# Refining a minibinder against a Bacteroidota nucleotidyltransferase family protein

Target sequence: MEHRKELTDIIVNDKLMIQTLRIVKNLNLNDCWIGAGFVRNKVWDFLHGQNTIKLTDTDVVFFDQSNISETLEKEIELKLTQTDPKTSWSVKNQARMHLRNNHPRYSNTENAISHWPETATAIAVRLNSKNIVEILAPYGLNDLFDLIVKPTPHFDSALFQKRVNEKQWGKQWGKLKI

Starting binder: MSRRERRLRLQRRILRRLLAGYRRVRSGLPPLDKHFAGMTAEDFIIAYGNALRKYLRLLAQSDDEPDYDF

In silico complex, binder last:
């Protein structure tokens, strides 16, 4: 995977990202990753020479067919808040997200991520049992590092355009190719 | 009950639990909820701010405005 070493180096050199990944690893959730803006925004900041403080959620995703309740997700969020109250946690069990998004059932976290809005957003990371950074990127890392903003094949183009218009990413990251 | 209404109820419960913990710690007492053990008054203020922002985002959504959710 092209850019794998670059992303790994960005993550391991960021103490806050590593601490966040360790906190999530310690949840011991099945097929559990941190994705979306956690990775995308950091790489966009790096490529723009920025260190933006954001009030966006840290998106923790996992896959557990045995308990798809939203109550479970909220209790995990509270546990994370106790550990790190400064982070705005979002916890979503991908085993139930097909109902939210009107998609066929997902088979695992990778399959769920492949339906996310943008190829640059459809990226997640974790620390494995050896504390090595693992990267989940169904569409690779090239669009992220080339600053290309385009929808995944599964994401509706009208919803993509509405989302991009609302996000106003170009105001913060001027080199993006939208 | 709609999905949005259910999510609003869950988030209001989170806000109430955080506020109760804050009130105890501000009064010099430990939180009753073990999920908040060791949190300071400042920790509660920050966590409440984050939870309130989530609640306000849910309030601003309408059932007629589709949005993507991870």
């Amino acid at each position: 995977m092209e850019h794998r070493k670059e992303l790994t180096d960005i993550i391991v050199n960021d103490k806050l990202m590593i601490q966040t990944l360790r906190i999530v690893k310690n949840l011991n959730l099945n097929d559990c990753w941190i994705g979306a803006g956690f990775v995308r925004n950091k790489v966009w900041d790096f490529l723009h020479g920025q260190n933006t403080i954001k009030l966006t959620d840290t998106d923790v995703v996992f896959f557990d067919q045995s308990n798809i309740s939203e109550t479970l997700e909220k209790e995990i969020e509270l546990k994370l808040t106790q550990t790190d109250p400064k982070t705005s946690w979002s916890v979503k069990n991908q085993a139930r997200m097909h109902l939210r998004n009107n998609h066929p059932r997902y088979s695992n976290t990778e399959n769920a991520i492949s339906h996310w809005p943008e190829t640059a957003t459809a990226i997640a990371v974790r620390l494995n049992s050896k504390n090595i950074v693992e990267i989940l990127a169904p569409y690779g890392l090239n669009d992220l590092f080339d600053l290309i903003v385009k929808p995944t094949p599964h994401f509706d183009s009208a919803l993509f355009q509405k989302r991009v218009n609302e996000k106003q990413w170009g105001k913060q990251w001027g080199k993006l190719k939208i | 009950m709609s999905r949005r209404e259910r999510r609003l109820r869950l988030q209001r419960r989170i806000l109430r639990r955080l506020l109760a913990g804050y009130r105890r710690v501000r009064s010099g007492l430990p939180p009753l909820d073990k999920h908040f053990a060791g949190m300071t008054a400042e920790d509660f203020i920050i966590a409440y701010g984050n939870a309130l922002r989530k609640y306000l985002r849910l309030l601003a959504q309408s059932d007629d405005e589709p949005d993507y959710d991870f």

All structures and binding changes described here came from computational prediction, not from experiment.

## The central loop and second helix

The first variant combined H35P+A37S+P66D. In the starting binder, H35 hydrogen-bonded to target E75, the backbone of A37 bonded to target Q82, and P66 had no lasting partner. The set was predicted to be tolerated, with no real gain, so the baseline stayed. P35 traded the hydrogen bond for packing against target L78, S37 kept the backbone bond, and D66 remained unengaged.

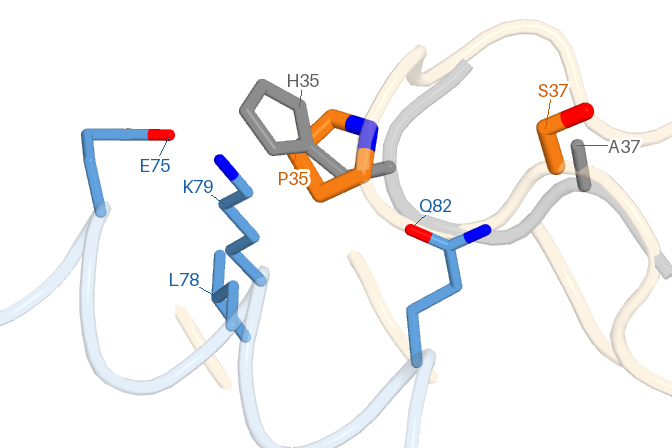
H35P and A37S near target E75, L78 and Q82, with old side chains gray, new ones orange and target residues blue. Only one of the repeated predictions is pictured each time, with dashes for its possible hydrogen bonds; a bond that most other predictions lack is treated as absent in the text.

D43N altered a second-helix aspartate that rested against target P85. It came out ahead in the prediction and became the baseline. N43 made the same contact, so the benefit may have come from removing a charge beside the nonpolar proline ring.

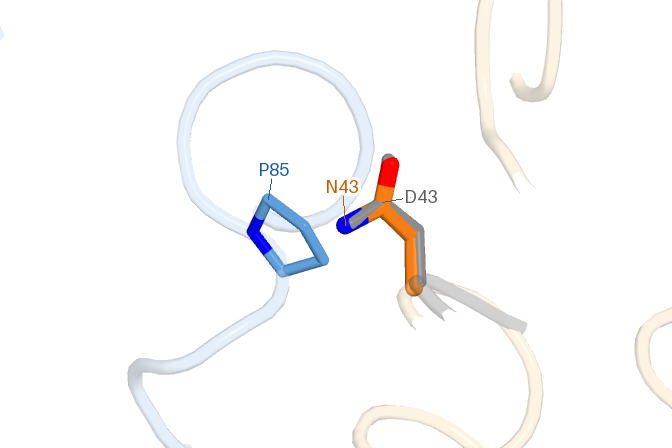
D43N beside target P85.

N43Q+I46Y enlarged that asparagine and an isoleucine lying against target K86. This variant was expected to be a weaker binder and was dropped. Q43 still met P85 and Y46 covered both P85 and K86, but the binder's tail lost bonds to target K162 and R100. Bulkier side chains may have shifted the fit.

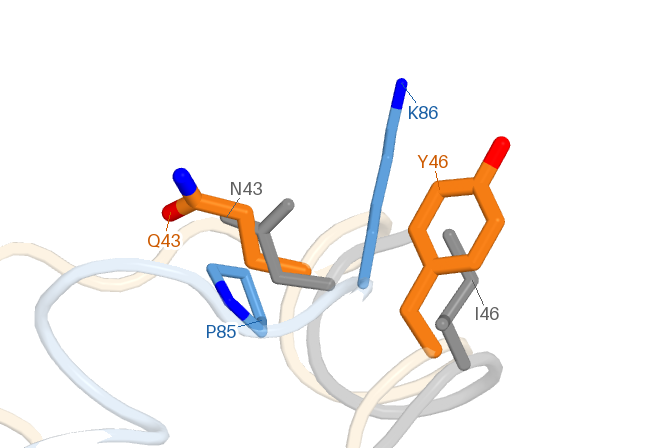
N43Q and I46Y beside target P85 and K86.

## The first helix and other charged contacts

In I14V+F44L+E65D, I14 had packed against target L78, F44 had made no consistent target contact, and E65 had formed a salt bridge with target K162 while lying near E166. The combination was predicted to be advantageous, and all three substitutions entered the baseline. V14 only grazed the target, L44 stayed clear, and D65 kept the bridge. Binder D67 gained a bridge to target K167, which may have helped, though no single substitution could be credited.

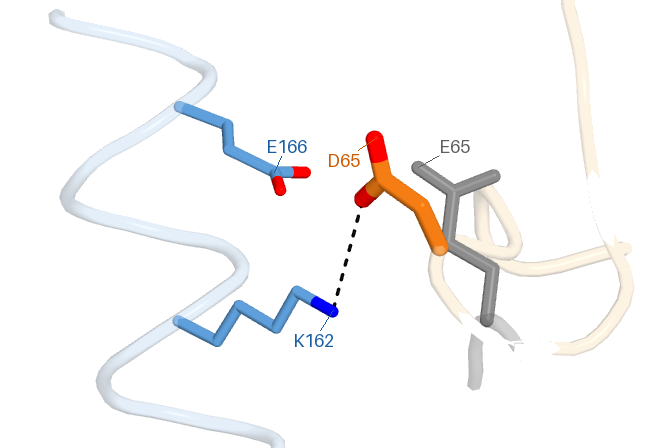
E65D near target K162 and E166.

R6E reversed the charge of an arginine paired with target E70. The prediction was essentially unchanged, and the baseline kept R6. Although E6 put two acids close together, this bridge apparently contributed little.

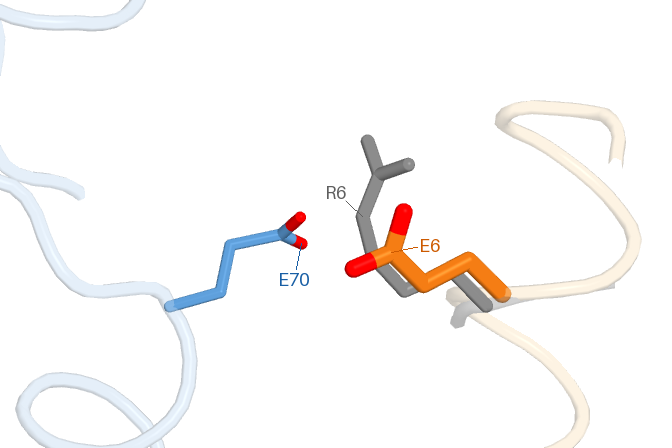
R6E beside target E70.

R17V replaced another first-helix arginine, this one paired with target E75. The variant came out far behind in the prediction. Short, uncharged V17 had no stable hold on the target, suggesting that this bridge mattered much more than the one at position 6.

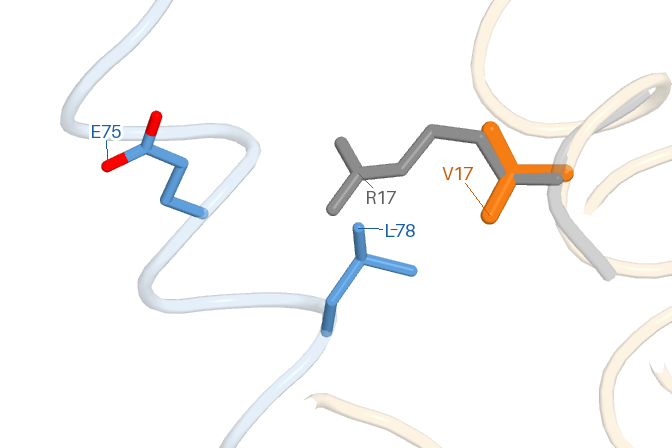
R17V near target E75 and L78.

Q11W+R57Y put aromatic rings in place of a glutamine hydrogen-bonded to target K74 and an arginine bridged to target D57. The pair was predicted to be severely damaging. W11 merely leaned on K74, Y57 lost contact, and binder K54 lost its bridge to target E77. Packing probably could not repay three lost polar interactions.

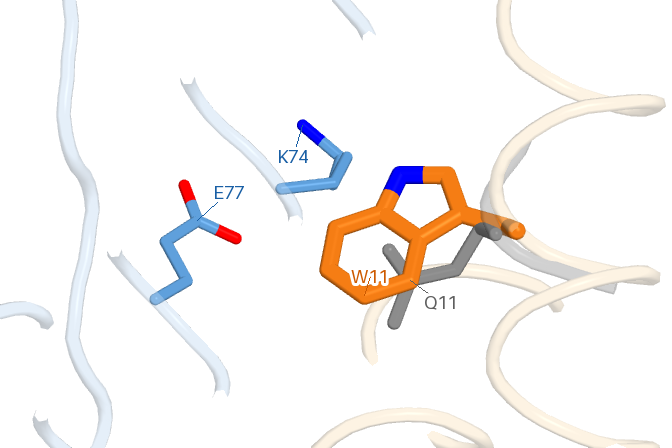
Q11W near target K74 and E77.

## Along both helices and the tail

N50W replaced a second-helix asparagine that bonded to the backbone of target P85 and touched S88. It was predicted to be tolerated but no better, and was not kept. The tryptophan spread over target L55, K86, T87 and S88 and bonded to the K86 backbone. There was evidently room, but covering this largely polar patch seemed to earn little.

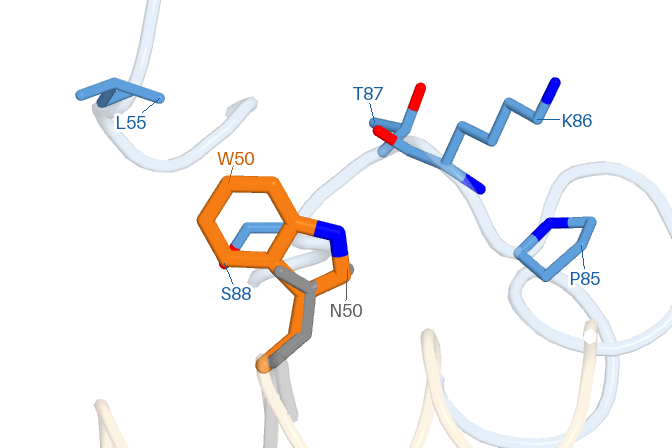
N50W among target L55 and P85 through S88.

Q11M+R17K+D65E changed the binder's partners for target K74, E75 and K162, respectively. A much weaker binder was expected from this set. E65 retained its bridge, but M11 only brushed K74, and K17 failed to hold E75 despite its positive charge. The first-helix losses were the likeliest cause, as lysine lacks arginine's reach and forked hydrogen-bonding group.

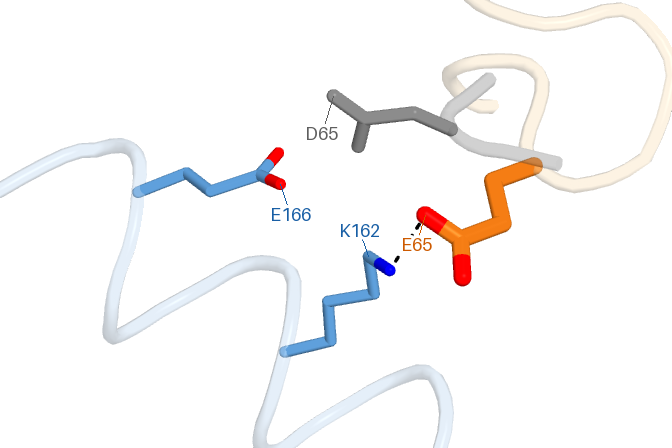
D65E near target K162 and E166.

R6E+L10I+F70Y revisited the bridge to target E70, along with L10, which packed on target E70 and K74, and the terminal F70, nestled among target A36, W116, P117 and T121. This variant came out behind in the prediction. I10 kept its contacts, while Y70 left P117, approached target D59, and bonded to target Q94 and R163. Since R6E alone had been neutral, the branched isoleucine or a hydroxyl in a mostly nonpolar pocket may have been responsible.

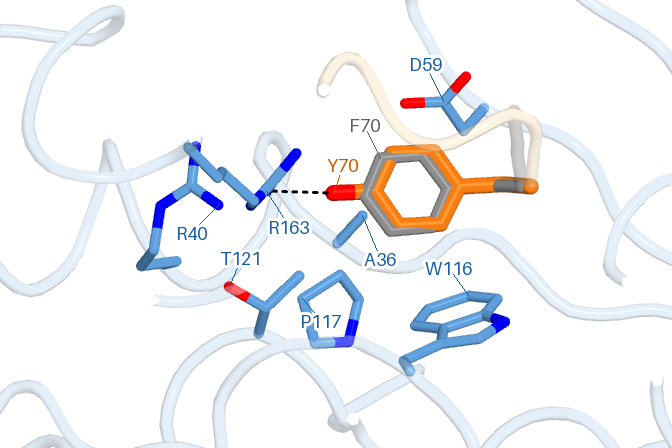
F70Y among target A36, D59, W116, P117, T121 and R163.

S62D added a charge at a tail position with no regular target contact. The predicted binding hardly moved, and the baseline stood. D62 found no partner either, which plausibly explained the indifference.

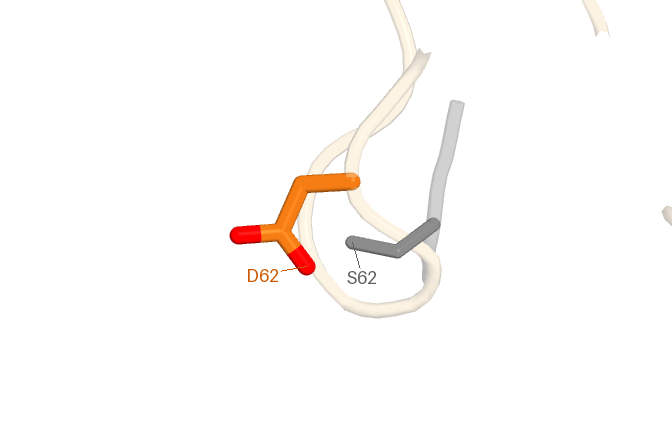
S62D, with no target residue close enough to be drawn.

In R13H+M39N+D65N, R13 had lightly touched target T71, M39 had packed against target Q82, and D65 had bridged to target K162. Together the substitutions were predicted to be strongly damaging. H13 lost contact, N39 exchanged packing for a bond to the Q82 backbone, and neutral N65 touched K162 without a salt bridge. Losing either the methionine's packing or the charge pair could have contributed.

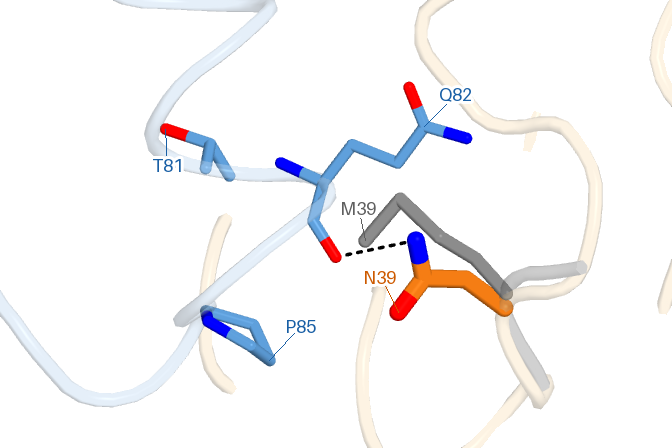
M39N near target T81, Q82 and P85.

## The tail and the contacts flanking it

A37E+D69G changed the alanine whose backbone bonded to target Q82 and an aspartate that bridged to target K92 and R100 while packing on M97 and R100. The variant was expected to be a stronger binder, and both substitutions joined the baseline. E37 preserved the backbone bond. G69 gave up both bridges but bonded through its backbone to target N101, while binder P66 settled against target L159 and D67 against R100. Glycine's flexibility may have let the tail seat better, although its effect was not separated from that of E37.

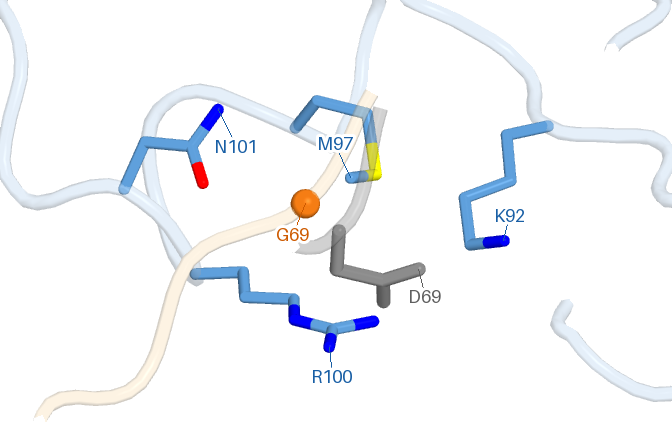
D69G near target K92, M97, R100 and N101.

N43E+P66Y altered the asparagine on target P85 and the proline now lying against target L159 and K162. It fell far behind the baseline in the prediction. E43 still touched P85, but Y66 lost contact, and binder I46 and N50 let go of target K86. Restoring a negative charge at 43 may have undone the earlier gain, and losing proline may have unsettled the tail.

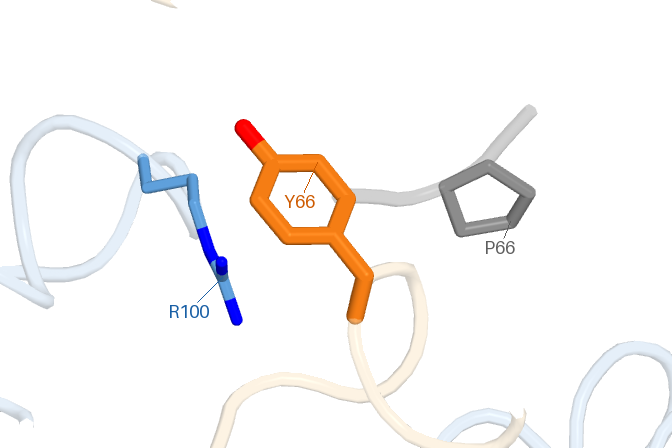
P66Y near target R100, with the old binder laid onto the new pose.

L10Y+R17Y placed tyrosines where leucine had packed on target E70 and arginine had paired with target E75. These were predicted to be highly damaging. Y10 still met E70, but Y17 only skimmed target L78, and binder R6 and Q11 lost their bonds to target E70 and K74. As with valine and lysine at 17, the missing E75 bridge was a likely cause.

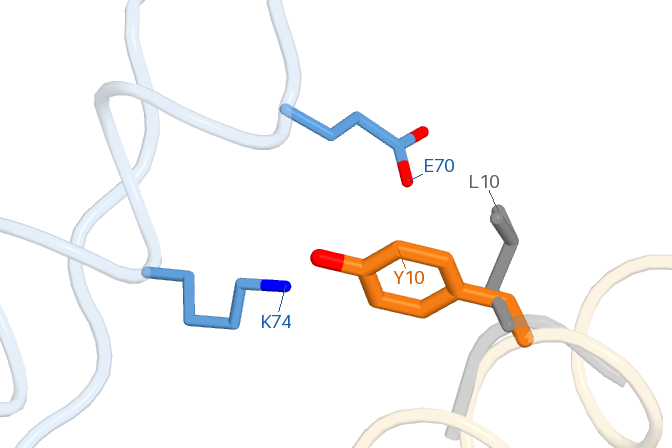
L10Y near target E70 and K74, with the old binder laid onto the new pose.

## The whole interface

The best design carried I14V+A37E+D43N+F44L+E65D+D69G. It was expected to be a much stronger binder than the starting design, and its interface was modelled with confidence.

Final binder: MSRRERRLRLQRRVLRRLLAGYRRVRSGLPPLDKHFEGMTAENLIIAYGNALRKYLRLLAQSDDDPDYGF

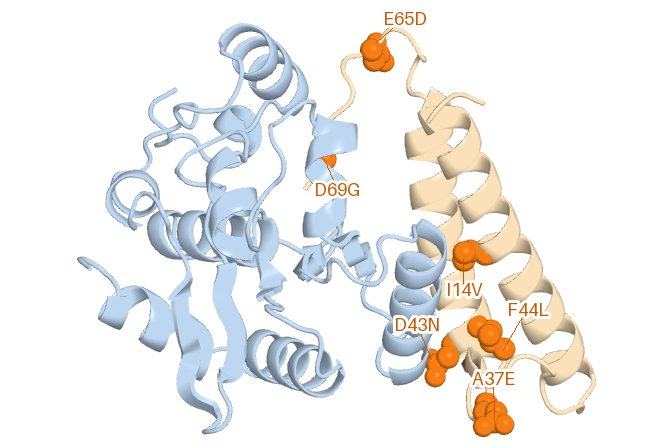
The final complex, with the target pale blue, the binder pale orange and side chains that differ from the start as orange spheres.

The predictions most clearly favored arginine at binder position 17, facing target E75, and a small neutral amide at 43, against target P85. Less directly, they supported keeping Q11 for its hydrogen bond to target K74, K54 and R57 for their bridges to target E77 and D57, M39 against target Q82, and I46 against target K86.

In the tail, the favored design had an acid at 65, proline at 66, glycine at 69, and phenylalanine at 70 in the target's W116 pocket, although these were all tested alongside other substitutions. Binder positions 6, 50 and 62 each accepted a very different side chain without benefit.

The predictions argued against replacing R17, putting an acid at 43, or trading polar pairs on the helices for aromatic bulk. Extra contact alone did not bring a predicted gain, and salt bridges differed greatly in their apparent worth.